# Mutating a minibinder against bacterial IF-3

The target is bacterial translation initiation factor IF-3: MAQFTRVNYKIRVPQVRVLDSNGNMLGVMQTREAQHLADSRGLDLVEITPNAVPPVCKIMDYGKFKYEESIRAKQARKSQKVQKVKEIKFHPGTDTNDFNYKLNQIRDFIKDGCKVKLTLQYRGRENAHRELGEDVINRVLEELKDECFVEQAPKTLGRILGALIGPPRKNAPKPPRPPAPSKDDATGGGIRITVN

The starting design is a 78-residue minibinder: SLEMKFDKAIYIYMFGKEDLKYSLSEFQKKMKGYSKEEIIEIIEEILEEVDPEDFDNDEEEYENFKEFLEDFIELINQ

The starting design lays its first helix across a group of target strands. Binder I10, Y13 and M14 rest on target L157, with I10 and M14 also reaching I160, while binder F15 lies over target K117, T119 and G162. Polar contacts surround this patch. Binder E3 and D7 pair with target R159, Y11 with E87, D56 with R130, and E61 with K155.

Every structure here is predicted, and every binding outcome is computed from those structures rather than measured. Each mutant is made from the best design so far, the incumbent, and compared with it. All mutations are in the binder.

## 1. E3D

E3D is predicted to strengthen binding. E3, early in the first helix, lies against target R159 and forms a salt bridge with it. The shorter aspartate only grazes that arginine, and the binder shifts on the target. Losing a salt bridge does not explain a gain, though the new placement may suit the rest of the interface better. This mutant becomes the incumbent.

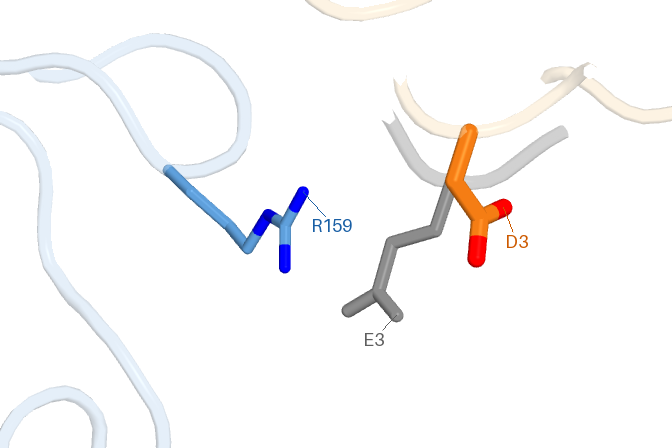
E3D beside target R159, with the old side chain in gray, the new one in orange and target residues in blue. Each close-up shows one of several predicted models, with close polar atoms joined by dashes; the text follows the consensus of the predictions, so the two can differ.

## 2. E61L

With E61L, the modelled interaction gets much weaker. E61, in the fourth helix, forms a salt bridge with target K155 and leans on L157. Leucine could in principle keep the nonpolar contact, but it cannot pair with a lysine, and the model finds no reliable placement for the binder. The charge pair seems the likelier thing to matter. E61 stays.

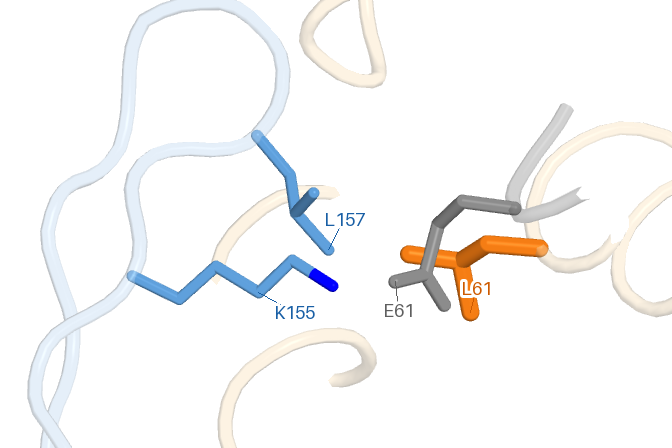
E61L laid onto the incumbent's pose, with target K155 and L157.

## 3. D7E

The D7E mutant is less likely to bind, by the model. From the first helix, D7 hydrogen-bonds to target Q121 and forms a salt bridge with R159. Glutamate keeps the charge, yet the binder moves and E7 merely brushes Q121, R159 and I160. The extra methylene probably puts the carboxylate out of register with its partners, so the aspartate is retained.

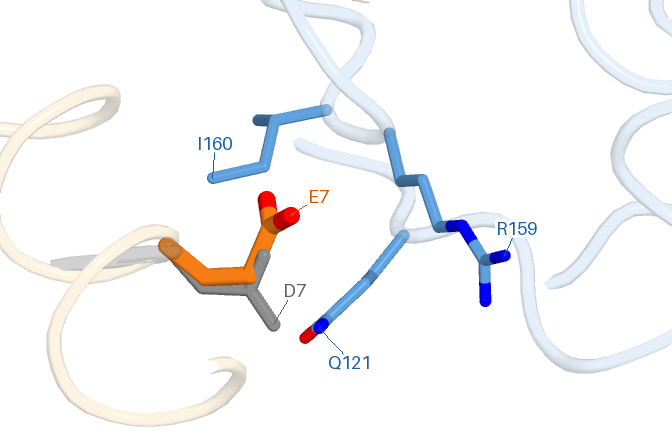
D7E near target Q121, R159 and I160, with the old binder laid onto the new pose.

## 4. K17G and E61L

Together, K17G and E61L are predicted to be strongly deleterious. K17 sits in the loop after the first helix and has no lasting contact with the target, while E61L again removes the partner of target K155. No dependable pose emerges. E61L has this effect alone, so the result says only that K17G does not rescue it. Neither is kept.

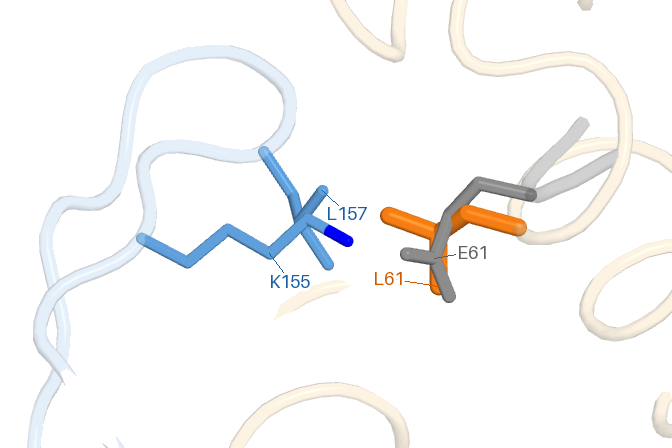
E61L laid onto the incumbent's pose, alongside target K155 and L157.

## 5. Y13F, E18Q and D54N

The combination of Y13F, E18Q and D54N is predicted to be neutral. The pose shifts, but each position does what it did before. F13 rests on target L157 without the tyrosine hydroxyl, and loop residue 18 still has no regular partner. N54 keeps the hydrogen bond to target G158, which joins the two backbones and so needs no particular side-chain group. The incumbent stands.

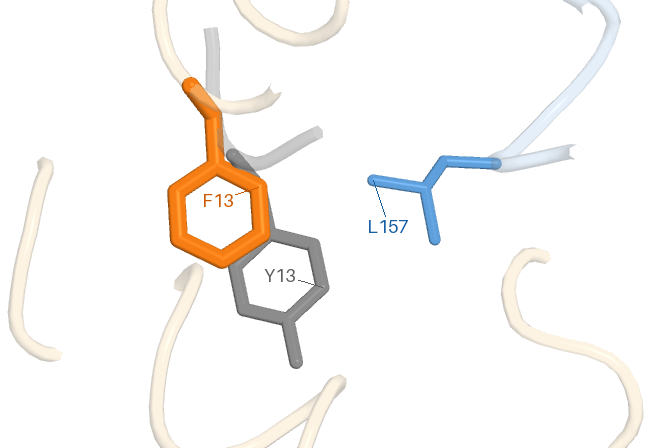
Y13F next to target L157.

## 6. M14K and E61H

M14K with E61H is predicted to weaken binding sharply. M14 lies in the middle of the nonpolar patch, on target L157, I160 and G162, where a lysine's charge would be costly to bury. Histidine at 61 offers target K155 no negative charge. The model cannot settle on a pose, and either mutation could be responsible. Both are dropped.

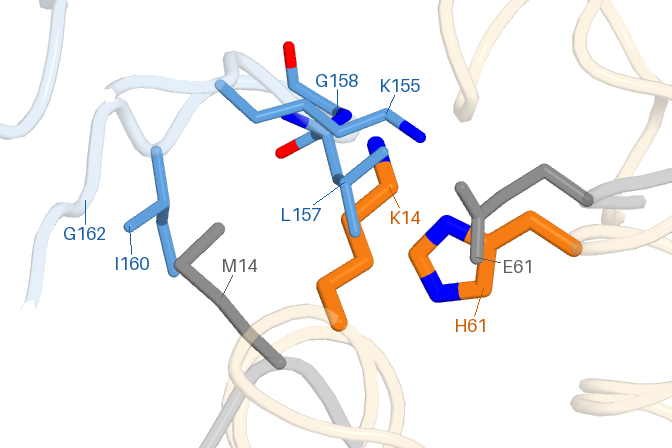
M14K and E61H laid onto the incumbent's pose, with target K155, L157, G158, I160 and G162.

## 7. I10F and Y11F

The modelled interaction becomes far weaker with I10F and Y11F. In the incumbent, I10 fits against target L157 and I160, while Y11 lies along E87 and K117 and hydrogen-bonds to both. The mutant has no convincing pose. A ring at 10 may crowd the patch, and phenylalanine at 11 lacks the hydroxyl for those bonds, but the two effects cannot be separated. The incumbent is unchanged.

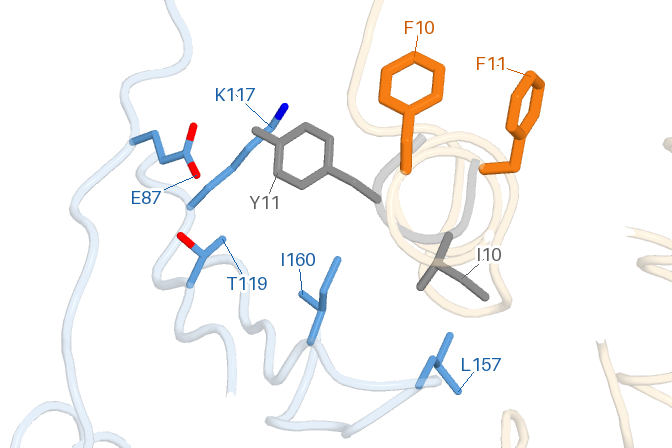
I10F and Y11F laid onto the incumbent's pose, with target E87, K117, T119, L157 and I160.

## 8. E61A

E61A makes the binder much less likely to bind, by the model. Alanine gives up both the salt bridge to target K155 and the contact with L157, and the placement again becomes uncertain. Since a small side chain fares as poorly as leucine, the missing carboxylate is a more plausible cause than crowding. The glutamate remains.

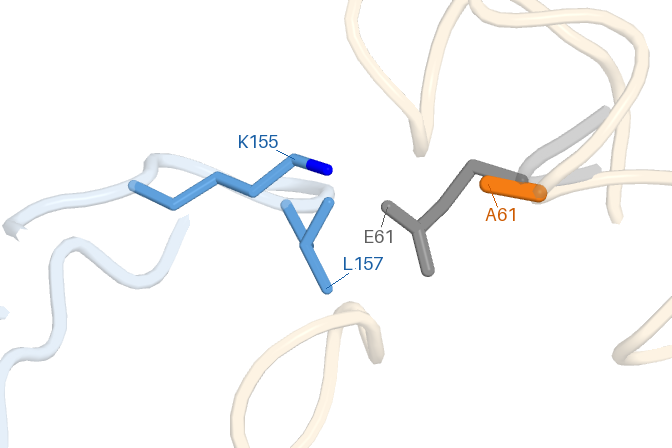
E61A laid onto the incumbent's pose, near target K155 and L157.

## 9. M14W, F15W and D54Y

M14W, F15W and D54Y are together predicted to be highly deleterious. M14 and F15 both lie over target G162, where the absence of a side chain lets the helix come close, and D54 sits in a loop bonded to the backbone of target G158. With larger rings at all three positions, no trustworthy pose is found. Overcrowding is a reasonable guess, though no single mutation can be blamed. None is carried forward.

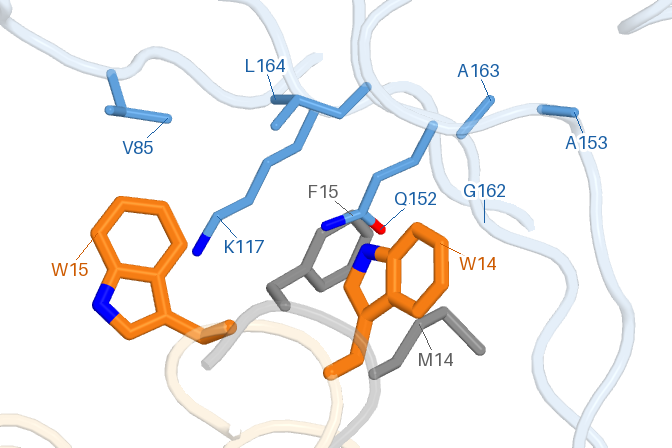
M14W and F15W laid onto the incumbent's pose, with target V85, K117, Q152, A153, G162, A163 and L164.

## 10. K17G and D54N

With K17G and D54N, the modelled interaction gets stronger. G17, like the lysine, stays clear of the target, and N54 preserves the backbone bond to target G158. The binder shifts, however, and its D19 gains a salt bridge with target R77, on a helix. Glycine may let the loop bend so that D19 can reach, but neither mutation is tested alone. The pair goes into the new incumbent.

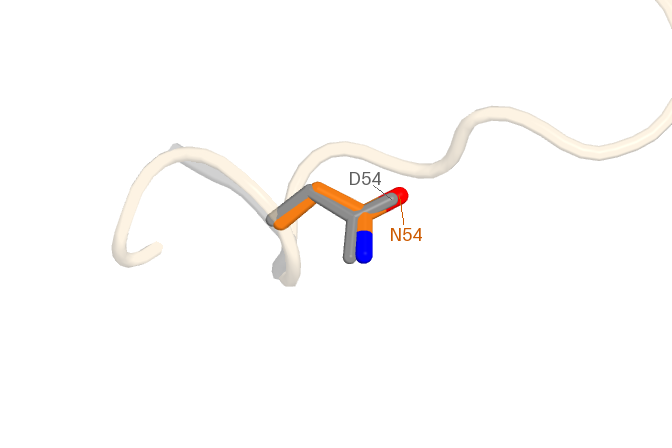
D54N with the old binder laid onto the new pose, where no target residue is close enough to be drawn.

## 11. Y13F

On its own, Y13F is predicted to weaken binding greatly. The ring still rests on target L157 and now also meets F4, near the target's N-terminus. These contacts do not explain the drop. The same mutation is part of a neutral combination in mutant 5, which suggests that its effect depends on the surrounding sequence. The incumbent keeps its tyrosine.

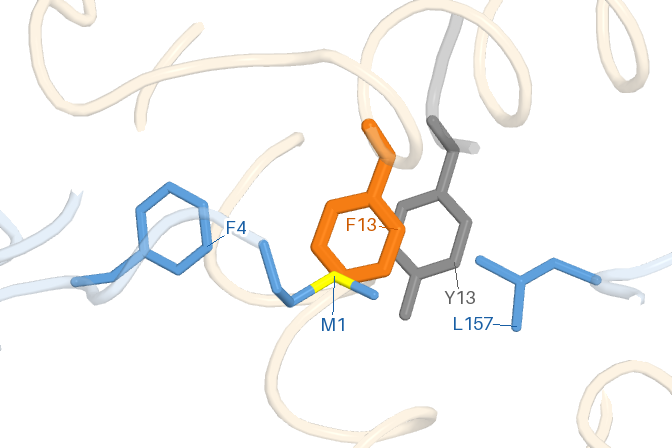
Y13F among target M1, F4 and L157.

## 12. D19G

D19G leaves the binder less likely to bind, by the model. Glycine removes this loop position's salt bridge with target R77 and puts nothing in its place. The backbone of binder M14 gains a hydrogen bond to target Q152, apparently too little to compensate. The loss is consistent with a useful charge pair, though added loop flexibility could also contribute. D19 is kept.

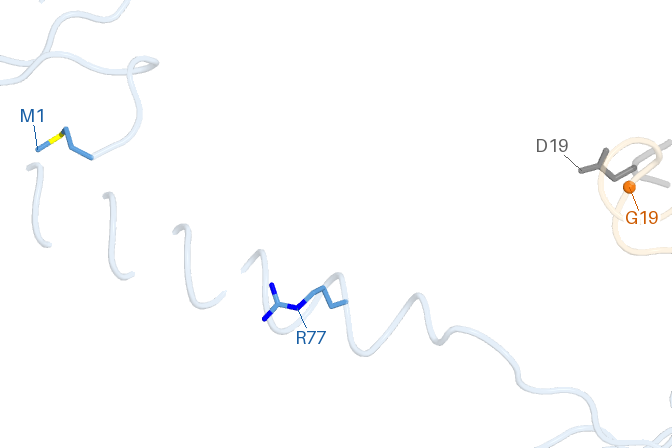
D19G with target M1 and R77.

## 13. E67D

E67D leaves predicted binding about the same. In the fourth helix, E67 only skims target T5, whereas D67 lies against F4 and K10, makes a backbone hydrogen bond with K10 and forms a salt bridge with R12. Binder Y11 also gains packing against target K117, and binder G16 bonds to the backbone of target A2. The added contacts bring no clear gain, perhaps because many involve loop regions that can rearrange easily. The mutation is not adopted.

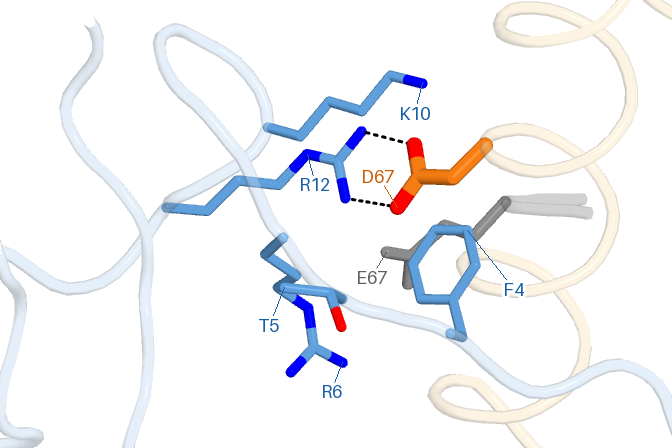
E67D near target F4, T5, R6, K10 and R12.

## 14. Y13F, E18Q and D71T

Y13F, E18Q and D71T are jointly predicted to be beneficial. F13 keeps target L157 and adds M1. Where E18 has no regular partner, Q18 rests on target A2 and hydrogen-bonds to the backbone of Q3. In the fourth helix, D71T trades a faint contact with target K10 for an equally faint one with F4.

Elsewhere, binder G16 bonds to the backbone of target M1, the M14 backbone bonds to target Q152, and D19 settles against target A73, while E61 loses its packing on L157. The uncharged replacements may give the target's N-terminus a better surface to lie on. The credit belongs to the set, especially as Y13F alone fares so poorly. All three enter the incumbent.

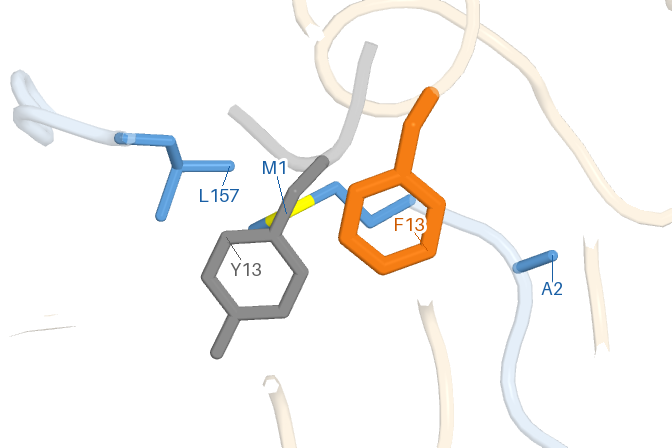
Y13F with target M1, A2 and L157.

## 15. E61L

In this background, E61L is predicted to weaken binding severely. E61 now lies along target K155 and keeps its salt bridge, and with leucine the model again loses any reliable pose. The contacts at the target's N-terminus do not make up for it. Because E61 no longer packs against L157, the result points more firmly to the lysine pairing. The incumbent holds.

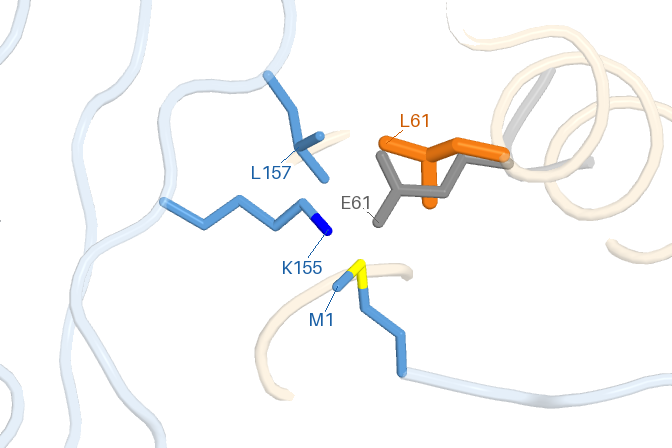
E61L laid onto the incumbent's pose, with target M1, K155 and L157.

## 16. I10V

I10V is predicted to be neutral. Valine is one carbon smaller but still branched and nonpolar, and it covers target L157 and I160 as isoleucine does. The extra methyl group seems to add little here. With no clear gain, I10 stays.

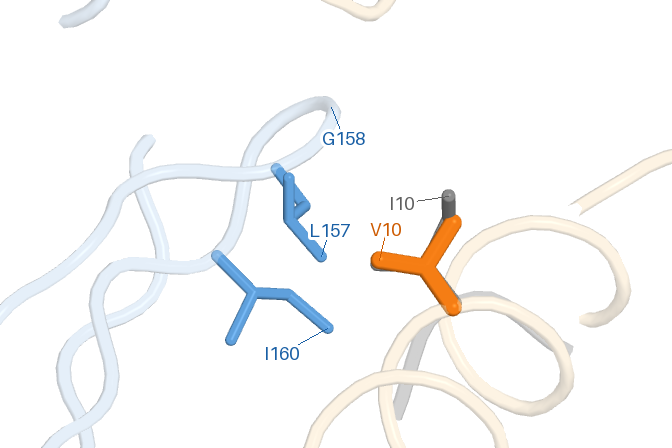
I10V beside target L157, G158 and I160.

## The resulting design

The best design overall is mutant 14, which carries E3D, Y13F, K17G, E18Q, D54N and D71T: SLDMKFDKAIYIFMFGGQDLKYSLSEFQKKMKGYSKEEIIEIIEEILEEVDPENFDNDEEEYENFKEFLETFIELINQ

It is far more likely to bind than the starting design, by the model, and its interface is predicted with confidence. The first helix still covers the target strands, while the following loop and the fourth helix engage the target's N-terminal region.

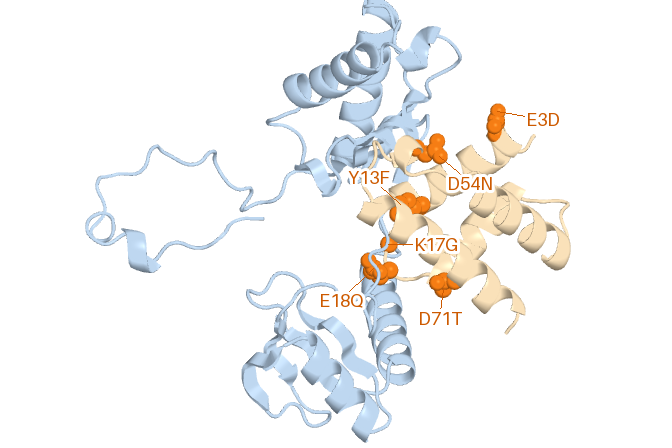
The whole final complex, with the target in pale blue, the binder in pale orange and side chains that differ from the start as orange spheres.

## What this target wants

The predictions favor a nonpolar helix face over target L157, I160 and G162, with isoleucine or valine at binder position 10, methionine at 14 and phenylalanine at 15. Tyrosine at 11 supplies a hydroxyl for target E87 and K117. Combinations that enlarge this face or put a charge in it fare badly, although the individual causes are unresolved.

Around that patch, the predictions favor well-placed acids. The clearest case is E61 opposite target K155, since every mutant that replaces it loses a reliable pose. Position 7 prefers aspartate to glutamate for target Q121 and R159, and D19 is worth keeping for target R77. D56 pairs with target R130 but is untested. Not every salt bridge counts, as predicted binding improves when E3D gives one up.

At the edges, the model favors G17 with N54, and F13 with Q18 and T71, each as a set. The changes to avoid are removing the acid at 61 or 19, lengthening it at 7, and introducing Y13F by itself.